# Mutating a helical minibinder against a Bacteroidales flavoprotein

Target flavoprotein sequence: MDGEHKQSNGLYDRLSRYDADEGVVIAYGSMYGNTEQMAEAIAAELSAQGIKNIVMHNVSKSHPSYIIADIFRYKGLIIGSPTYSNQIYPEIESLLSKILVRELKGRYLGYFGSFTWAGAAVKRLAEFAEKSKFELVGDPVEMKQAMTELNYVQSENLARAMSDRLKKDR

Starting minibinder, 68 residues: MTQLEQHQEILRRLLRFIAEFEEEAAYYAPRASSSSFAAELLAEYEMKDRIFQRYARRAIRLIEEELQ

The predicted pose of the binder on its target:
């Protein structure tokens, strides 16, 4: 009976929430390198904290299907975006929509962004965090134009918060 | 990916950024005395170089620990 979907779907939904692997997907958009550099700082700290599965995706270079597959595989998700034309980076917006449509659950979320005039990227990411119902870790990081030394400290703190949360599930 | 392989990949990417920051700093250094814009960029790249070098030295120690 193909009509066992209801019961099978409920079982698979529960299993998928508990079957995600320890790891972090870092998905970022970058125009001038600053969000990429923050993503690298985060990855370096996660690695130093003993996280083995750290997957980096530049959303302009990785096909969205690969990014989504990794987001479904790993418990941790960190999303970074510049502000472009007073809006979040378009490929990041597209990714957020794809995540929401799939109603994924049971993920730990951190985010960061940059701006020149207004912090549209971080504002949009905060709206996504609310809609997704993912568990937010750490404090979001917001850069004005280029990273400062404080922003690097903030990125390290975000990475440590994510690592700490993942380790609680061990 | 093993922890060793992860540390090695992190180090490889850090070294690429360090090389970029040092090239940019070298470009702006001779211009910094006559241009405030160049002086600001020099300071930015020197700061990033310092931070990424710290991350790279940590990655090297972690690789050495994995290799024992």
């Amino acid at each position: 009976m193909d009509g066992e979907h209801k019961q099978s779907n409920g079982l698979y939904d529960r299993l998928s929430r508990y079957d995600a692997d320890e790891g972090v997907v870092i998905a970022y958009g970058s125009m001038y390198g600053n969000t990429e550099q923050m993503a690298e700082a985060i990855a370096a700290e996660l690695s130093a904290q003993g996280i083995k599965n750290i997957v980096m995706h530049n959303v302009s270079k990785s096909h969205p299907s690969y990014i989504i597959a990794d987001i479904f595989r790993y418990k941790g998700l960190i999303i970074g975006s510049p502000t472009y034309s007073n809006q979040i980076y378009p490929e990041i917006e597209s990714l957020l929509s794809k995540i929401l449509v799939r109603e994924l659950k049971g993920r730990y979320l951190g985010y960061f962004g940059s701006f020149t005039w207004a912090g549209a990227a971080v504002k949009r990411l905060a709206e996504f965090a609310e809609k997704s119902k993912f568990e937010l870790v750490g404090d979001p990081v917001e850069m004005k134009q280029a990273m400062t030394e404080l922003n690097y400290v903030q990125s390290e703190n975000l990475a440590r918060a994510m690592s700490d949360r993942l380790k609680k599930d061990r | 990916m093993t922890q060793l392989e992860q540390h090695q990949e992190i180090l490889r990417r850090l070294l690429r950024f360090i090389a970029e920051f040092e090239e940019e700093a070298a470009y702006y250094a001779p211009r910094a005395s006559s241009s405030s814009f160049a002086a600001e960029l020099l300071a930015e790249y020197e700061m990033k170089d310092r931070i990424f070098q710290r991350y790279a030295r940590r990655a090297i120690r972690l690789i050495e620990e994995e290799l024992q």

The target site was largely helical, with small alanines (A41, A44, A48) lying among glutamates (E40, E45, E149, E156), polar N34, Q37 and S47, and aromatic Y152. The binder covered it with two helices.

All structures and outcomes here were computed, and none was measured in an experiment. Each design was made from, and compared with, the best one so far, called the baseline.

## F52->Y

F52->Y was strongly disfavored by the calculation. Binder F52 had rested against target Q37, E40 and Y152, and with tyrosine no reliable complex was predicted. The added hydroxyl may have lacked room or a hydrogen-bond partner.

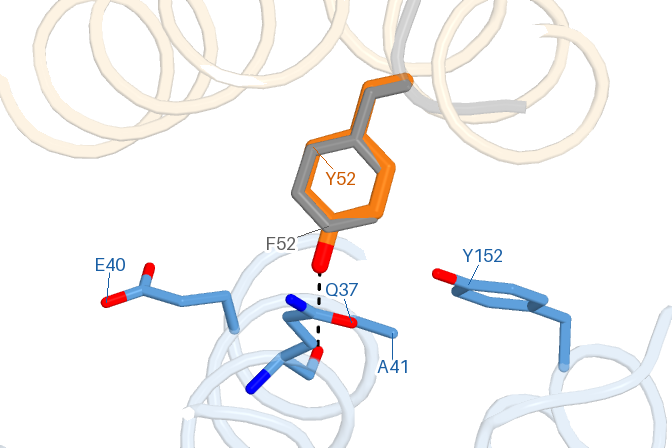
F52->Y, with the old side chain in gray, the new one in orange, and target Q37, E40, A41 and Y152 in blue. The close-ups each come from a single predicted structure, whose polar contacts are dashed; the text follows the consensus of the predictions, so the two can differ.

## Y55->R

Y55->R scored far below the baseline. The tyrosine had covered target A41 and A44 and hydrogen-bonded to E156, whereas the mutant could not be placed with confidence. Arginine could in principle pair with a glutamate, but probably replaced the ring's flat packing surface poorly.

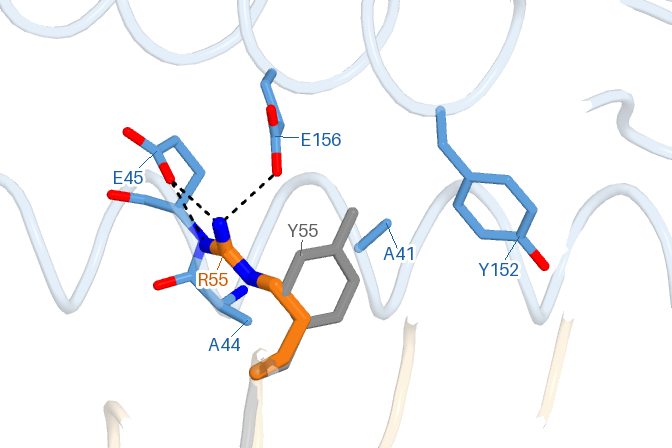
Y55->R beside target A41, A44, E45, Y152 and E156.

## R13->K

With R13->K, the modelled interaction became much weaker. Binder R13 had lain against target E40 and formed a salt bridge with it. Lysine kept the charge yet left the binding mode uncertain, suggesting that arginine's reach or broad guanidinium group mattered.

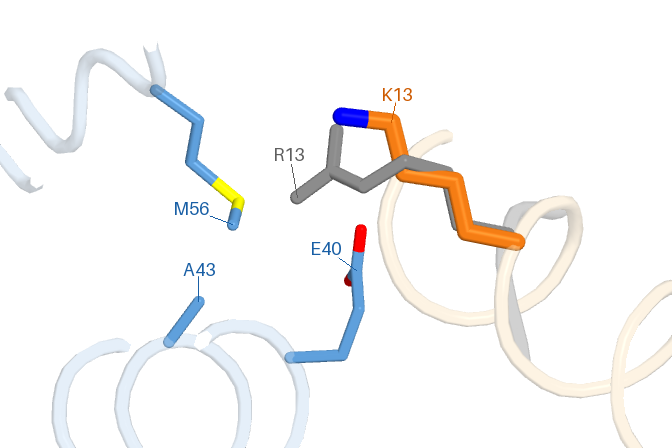
R13->K near target E40, A43 and M56.

## R13->P + E44->K + F52->Q + Y55->H

R13->P + E44->K + F52->Q + Y55->H was expected to hurt greatly. No dependable pose emerged. Binder E44 had only grazed the target, but the other mutations replaced the salt-bridging arginine and two packing rings, and proline can disrupt a helix. Their separate effects could not be distinguished.

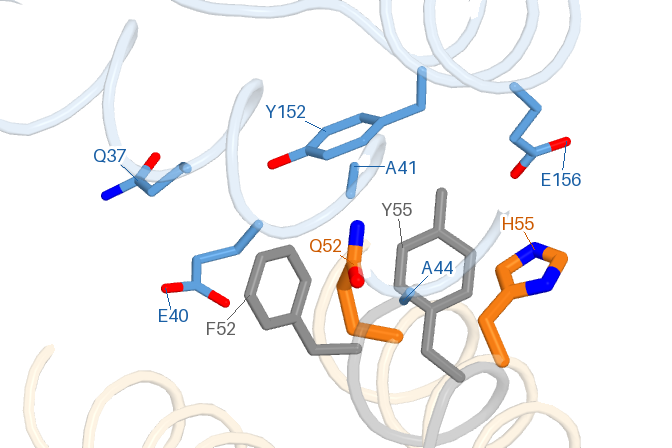
Y55->H and F52->Q laid onto the baseline pose, with target Q37, E40, A41, A44, Y152 and E156.

## I10->L

The calculation heavily disfavored I10->L. Binder I10 had fitted against target A43, A44 and S47, and its isomer gave no trustworthy placement. Since both residues are hydrophobic and equal in size, the position of the branch was a likely factor.

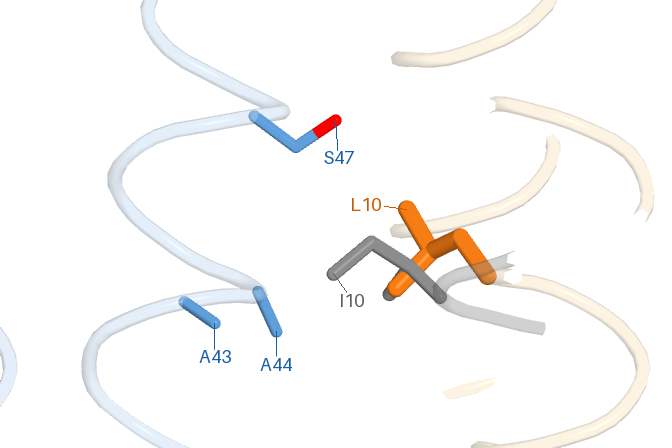
I10->L laid onto the baseline pose, beside target A43, A44 and S47.

## R58->Q

R58->Q scored below the baseline. Glutamine preserved the contact with target A48 but lost the salt bridge to E45, a plausible cost of removing the charge. Elsewhere, binder Q6 gained hydrogen bonds to the target backbone, while binder Q3 and I10 lost some packing.

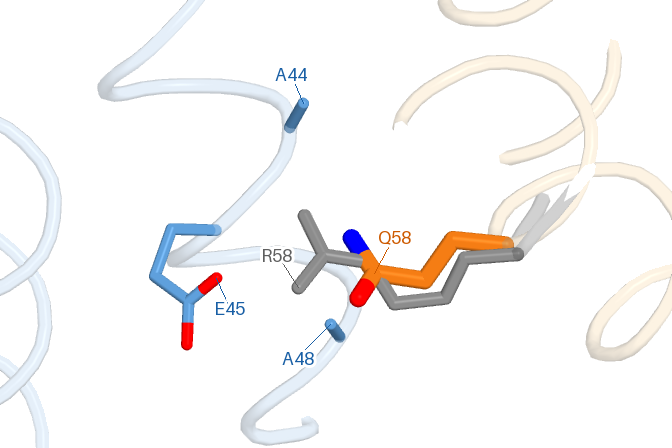
R58->Q with target A44, E45 and A48.

## Y55->F

Y55->F weakened the modelled interaction. Phenylalanine lacked the hydroxyl that had bonded to target E156, and its pose was uncertain. The penalty was smaller than with arginine, suggesting that both the ring and the hydroxyl contributed.

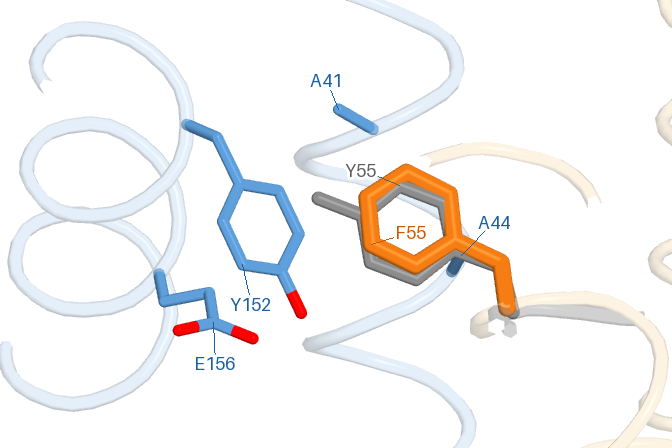
Y55->F among target A41, A44, Y152 and E156.

## R13->N + E44->F + F52->Y + Y55->E

R13->N + E44->F + F52->Y + Y55->E scored far below the baseline, which was still the starting design. The model found no convincing arrangement. F52->Y had already been costly alone, and this design also removed the charged partner of target E40 and risked repulsion between binder E55 and target E156.

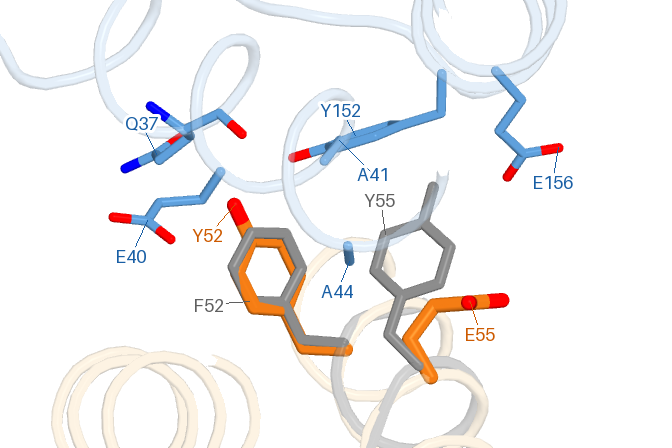
Y55->E and F52->Y laid onto the baseline pose, with target Q37, E40, A41, A44, Y152 and E156.

## F17->G

F17->G was strongly favored by the calculation and became the baseline. The ring had touched target E36, Q37 and E40, while glycine made no lasting contact. Binder Q6 meanwhile exchanged its hydrogen bond to the backbone of target K52 for bonds to S47 and the backbone of I51 and N53.

Glycine usually destabilizes helices, and lost packing does not explain a gain. One possibility is that the bulky ring had hindered the seating of the helix on this polar patch.

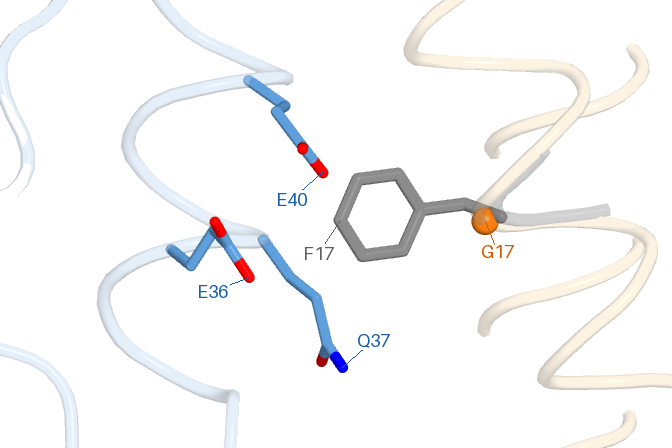
F17->G opposite target E36, Q37 and E40.

## R13->Q + F21->D + K48->E + F52->A

R13->Q + F21->D + K48->E + F52->A made the modelled interaction far weaker, and the complex was no longer well defined. Binder K48 had hydrogen-bonded to target N34 and Q37, and both phenylalanines had leaned on Q37. Losing those side chains and the R13 salt bridge, while adding negative charge near an acidic surface, could all have contributed.

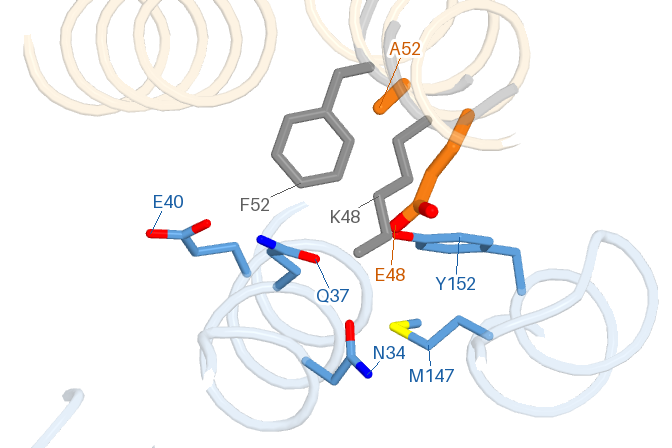
K48->E and F52->A laid onto the baseline pose, with target N34, Q37, E40, M147 and Y152.

## Q3->E + H7->F + P30->A + L41->K

Q3->E + H7->F + P30->A + L41->K was expected to hurt. Binder E3 gained a salt bridge with target K52, but F7 merely touched target S47, where histidine had made a hydrogen bond. Binder Q6 also lost its bond to S47, and R58 and L62 lost packing. Binder positions 30 and 41 had no persistent target contact before or after. The new salt bridge apparently could not offset the other changes.

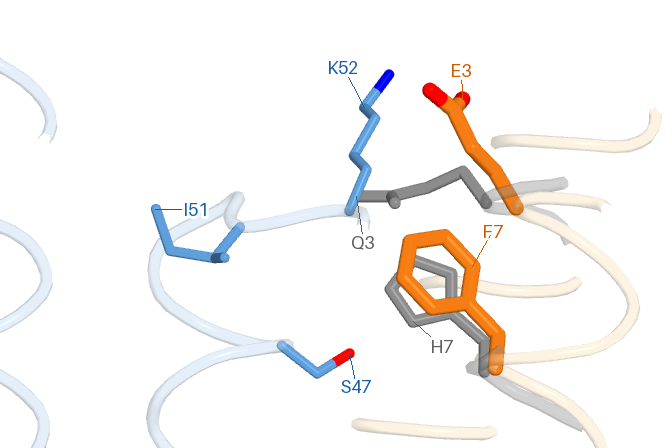
Q3->E and H7->F near target S47, I51 and K52, with the old binder laid onto the new pose.

## L62->H

L62->H was disfavored by the calculation. Histidine still touched target A48, but binder R58 lost its packing against target E45. An alanine methyl group probably suited leucine better than a polar ring.

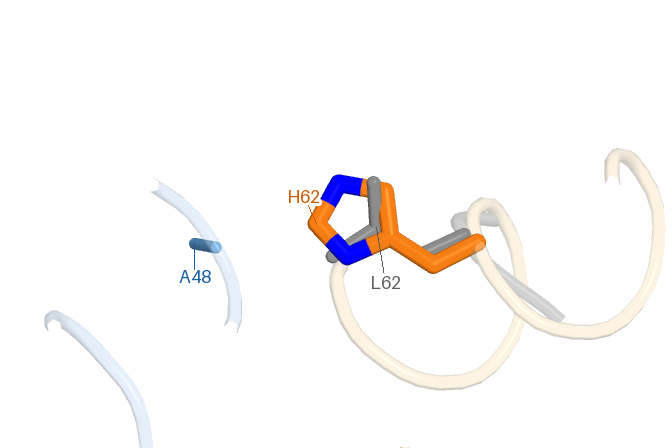
L62->H next to target A48.

## A59->Q

A59->Q strengthened the modelled interaction and was carried forward. Alanine had made no regular contact, whereas the longer glutamine reached target S47 with a hydrogen bond. Binder R13 also gained a hydrogen bond to target Y28 and a salt bridge with E36. These additions seemingly outweighed the loss of binder Q6's bonds to target S47 and N53, and of binder H7's packing on S47.

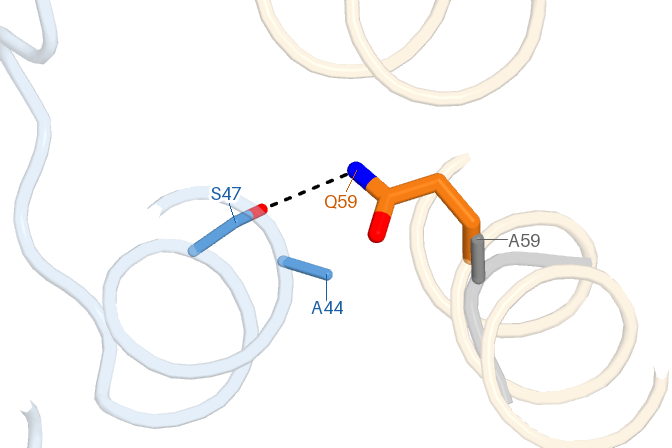
A59->Q beside target A44 and S47.

## K48->M + R54->N + R58->K + Q59->E

K48->M + R54->N + R58->K + Q59->E scored below the baseline. The binder adopted a different pose, with its M48 against target I68, A69 and F72. The mutated positions lost their hydrogen bonds to target N34, Q37 and S47 and their salt bridges to E156 and E45. Together, those polar contacts may have specified where the second helix sat.

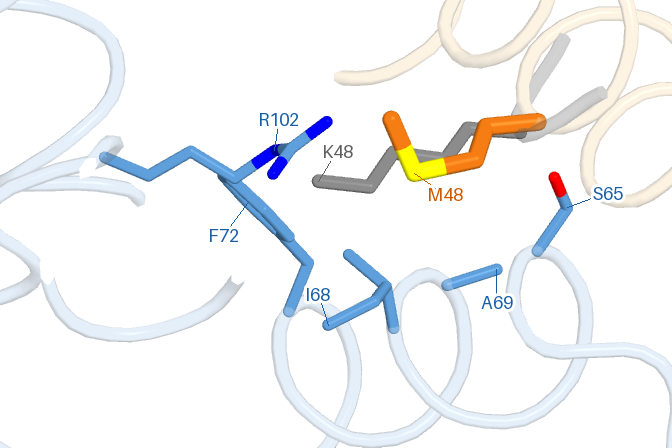
K48->M near target I68, A69 and F72, with the old binder laid onto the new pose.

## E9->S + G17->L + E22->Q + F37->E

E9->S + G17->L + E22->Q + F37->E was expected to help, and all four mutations entered the baseline. Binder L17 now packed against target E40, although binder R13 lost its contacts with target Y28, E36 and M56. Leucine may have filled space without the crowding proposed for phenylalanine. The other three positions made no sustained target contact, but could have acted through charge or folding, so no single mutation could be credited.

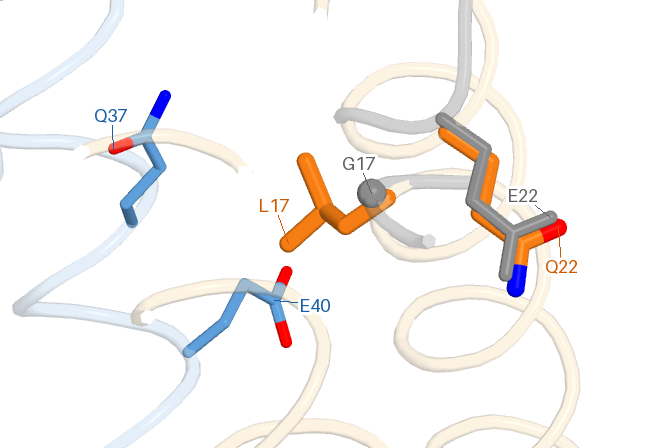
G17->L and E22->Q, with target Q37 and E40.

## Q6->F

With Q6->F, the modelled interaction got weaker. Phenylalanine still lay against target I54 but could not reproduce glutamine's hydrogen bonds to the backbone of target I51 and I54. Binder I10 also lost contact with target A44. This stretch of backbone appeared to prefer a polar partner.

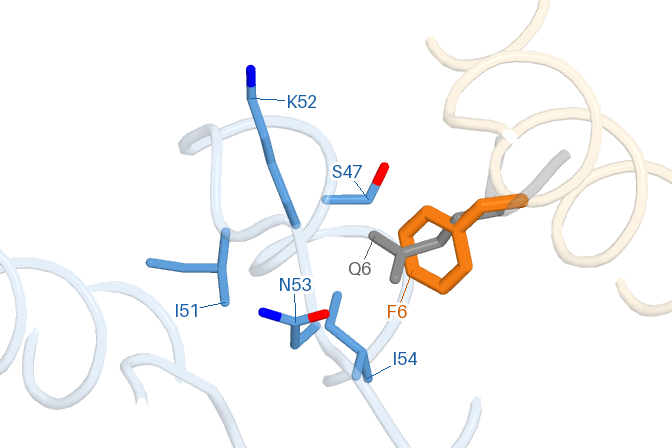
Q6->F beside target S47, I51, K52, N53 and I54.

## The resulting design

The best design combined E9->S + F17->L + E22->Q + F37->E + A59->Q. It scored far above the start, and its interface was predicted with confidence.

Final sequence: MTQLEQHQSILRRLLRLIAEFQEEAAYYAPRASSSSEAAELLAEYEMKDRIFQRYARRQIRLIEEELQ

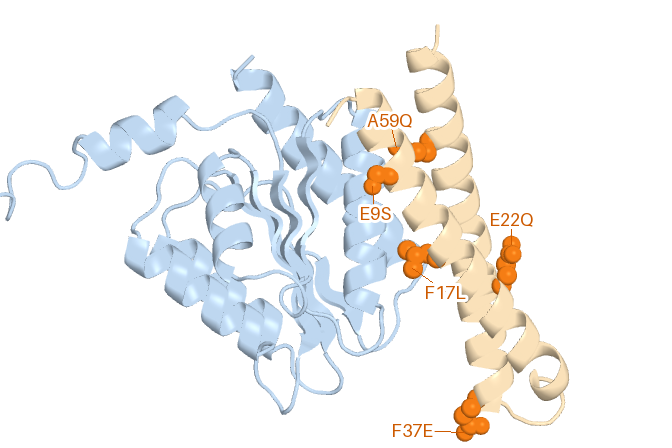
The final complex, with the target in pale blue, the binder in pale orange, and side chains that differ from the start as orange spheres.

## What the predictions favored

The predictions favored closely fitted packing: binder I10 on target A44, F52 on Q37 and Y152, L62 on A48, and Y55 across A41 and A44 with its hydroxyl reaching E156. Binder M47 and I51 also lay against target E149 and Y152, but were never varied.

Around this core, the preferred design placed arginines at binder positions 13, 54 and 58 opposite target E40, E156 and E45, respectively. Hydrogen bonds ran from binder Q6 to the target backbone, from H7 and Q59 to target S47, and from K48 to target N34 and Q37. Of these residues, H7, K48 and R54 were changed only in combinations, so their individual importance was less certain.

At binder position 17, the calculations favored something smaller than phenylalanine: glycine or, alongside other mutations, leucine. They argued against removing polar partners, against combinations that put acidic side chains near the target's glutamates, and against even the conservative substitutions tried at binder positions 10, 13, 52 and 55.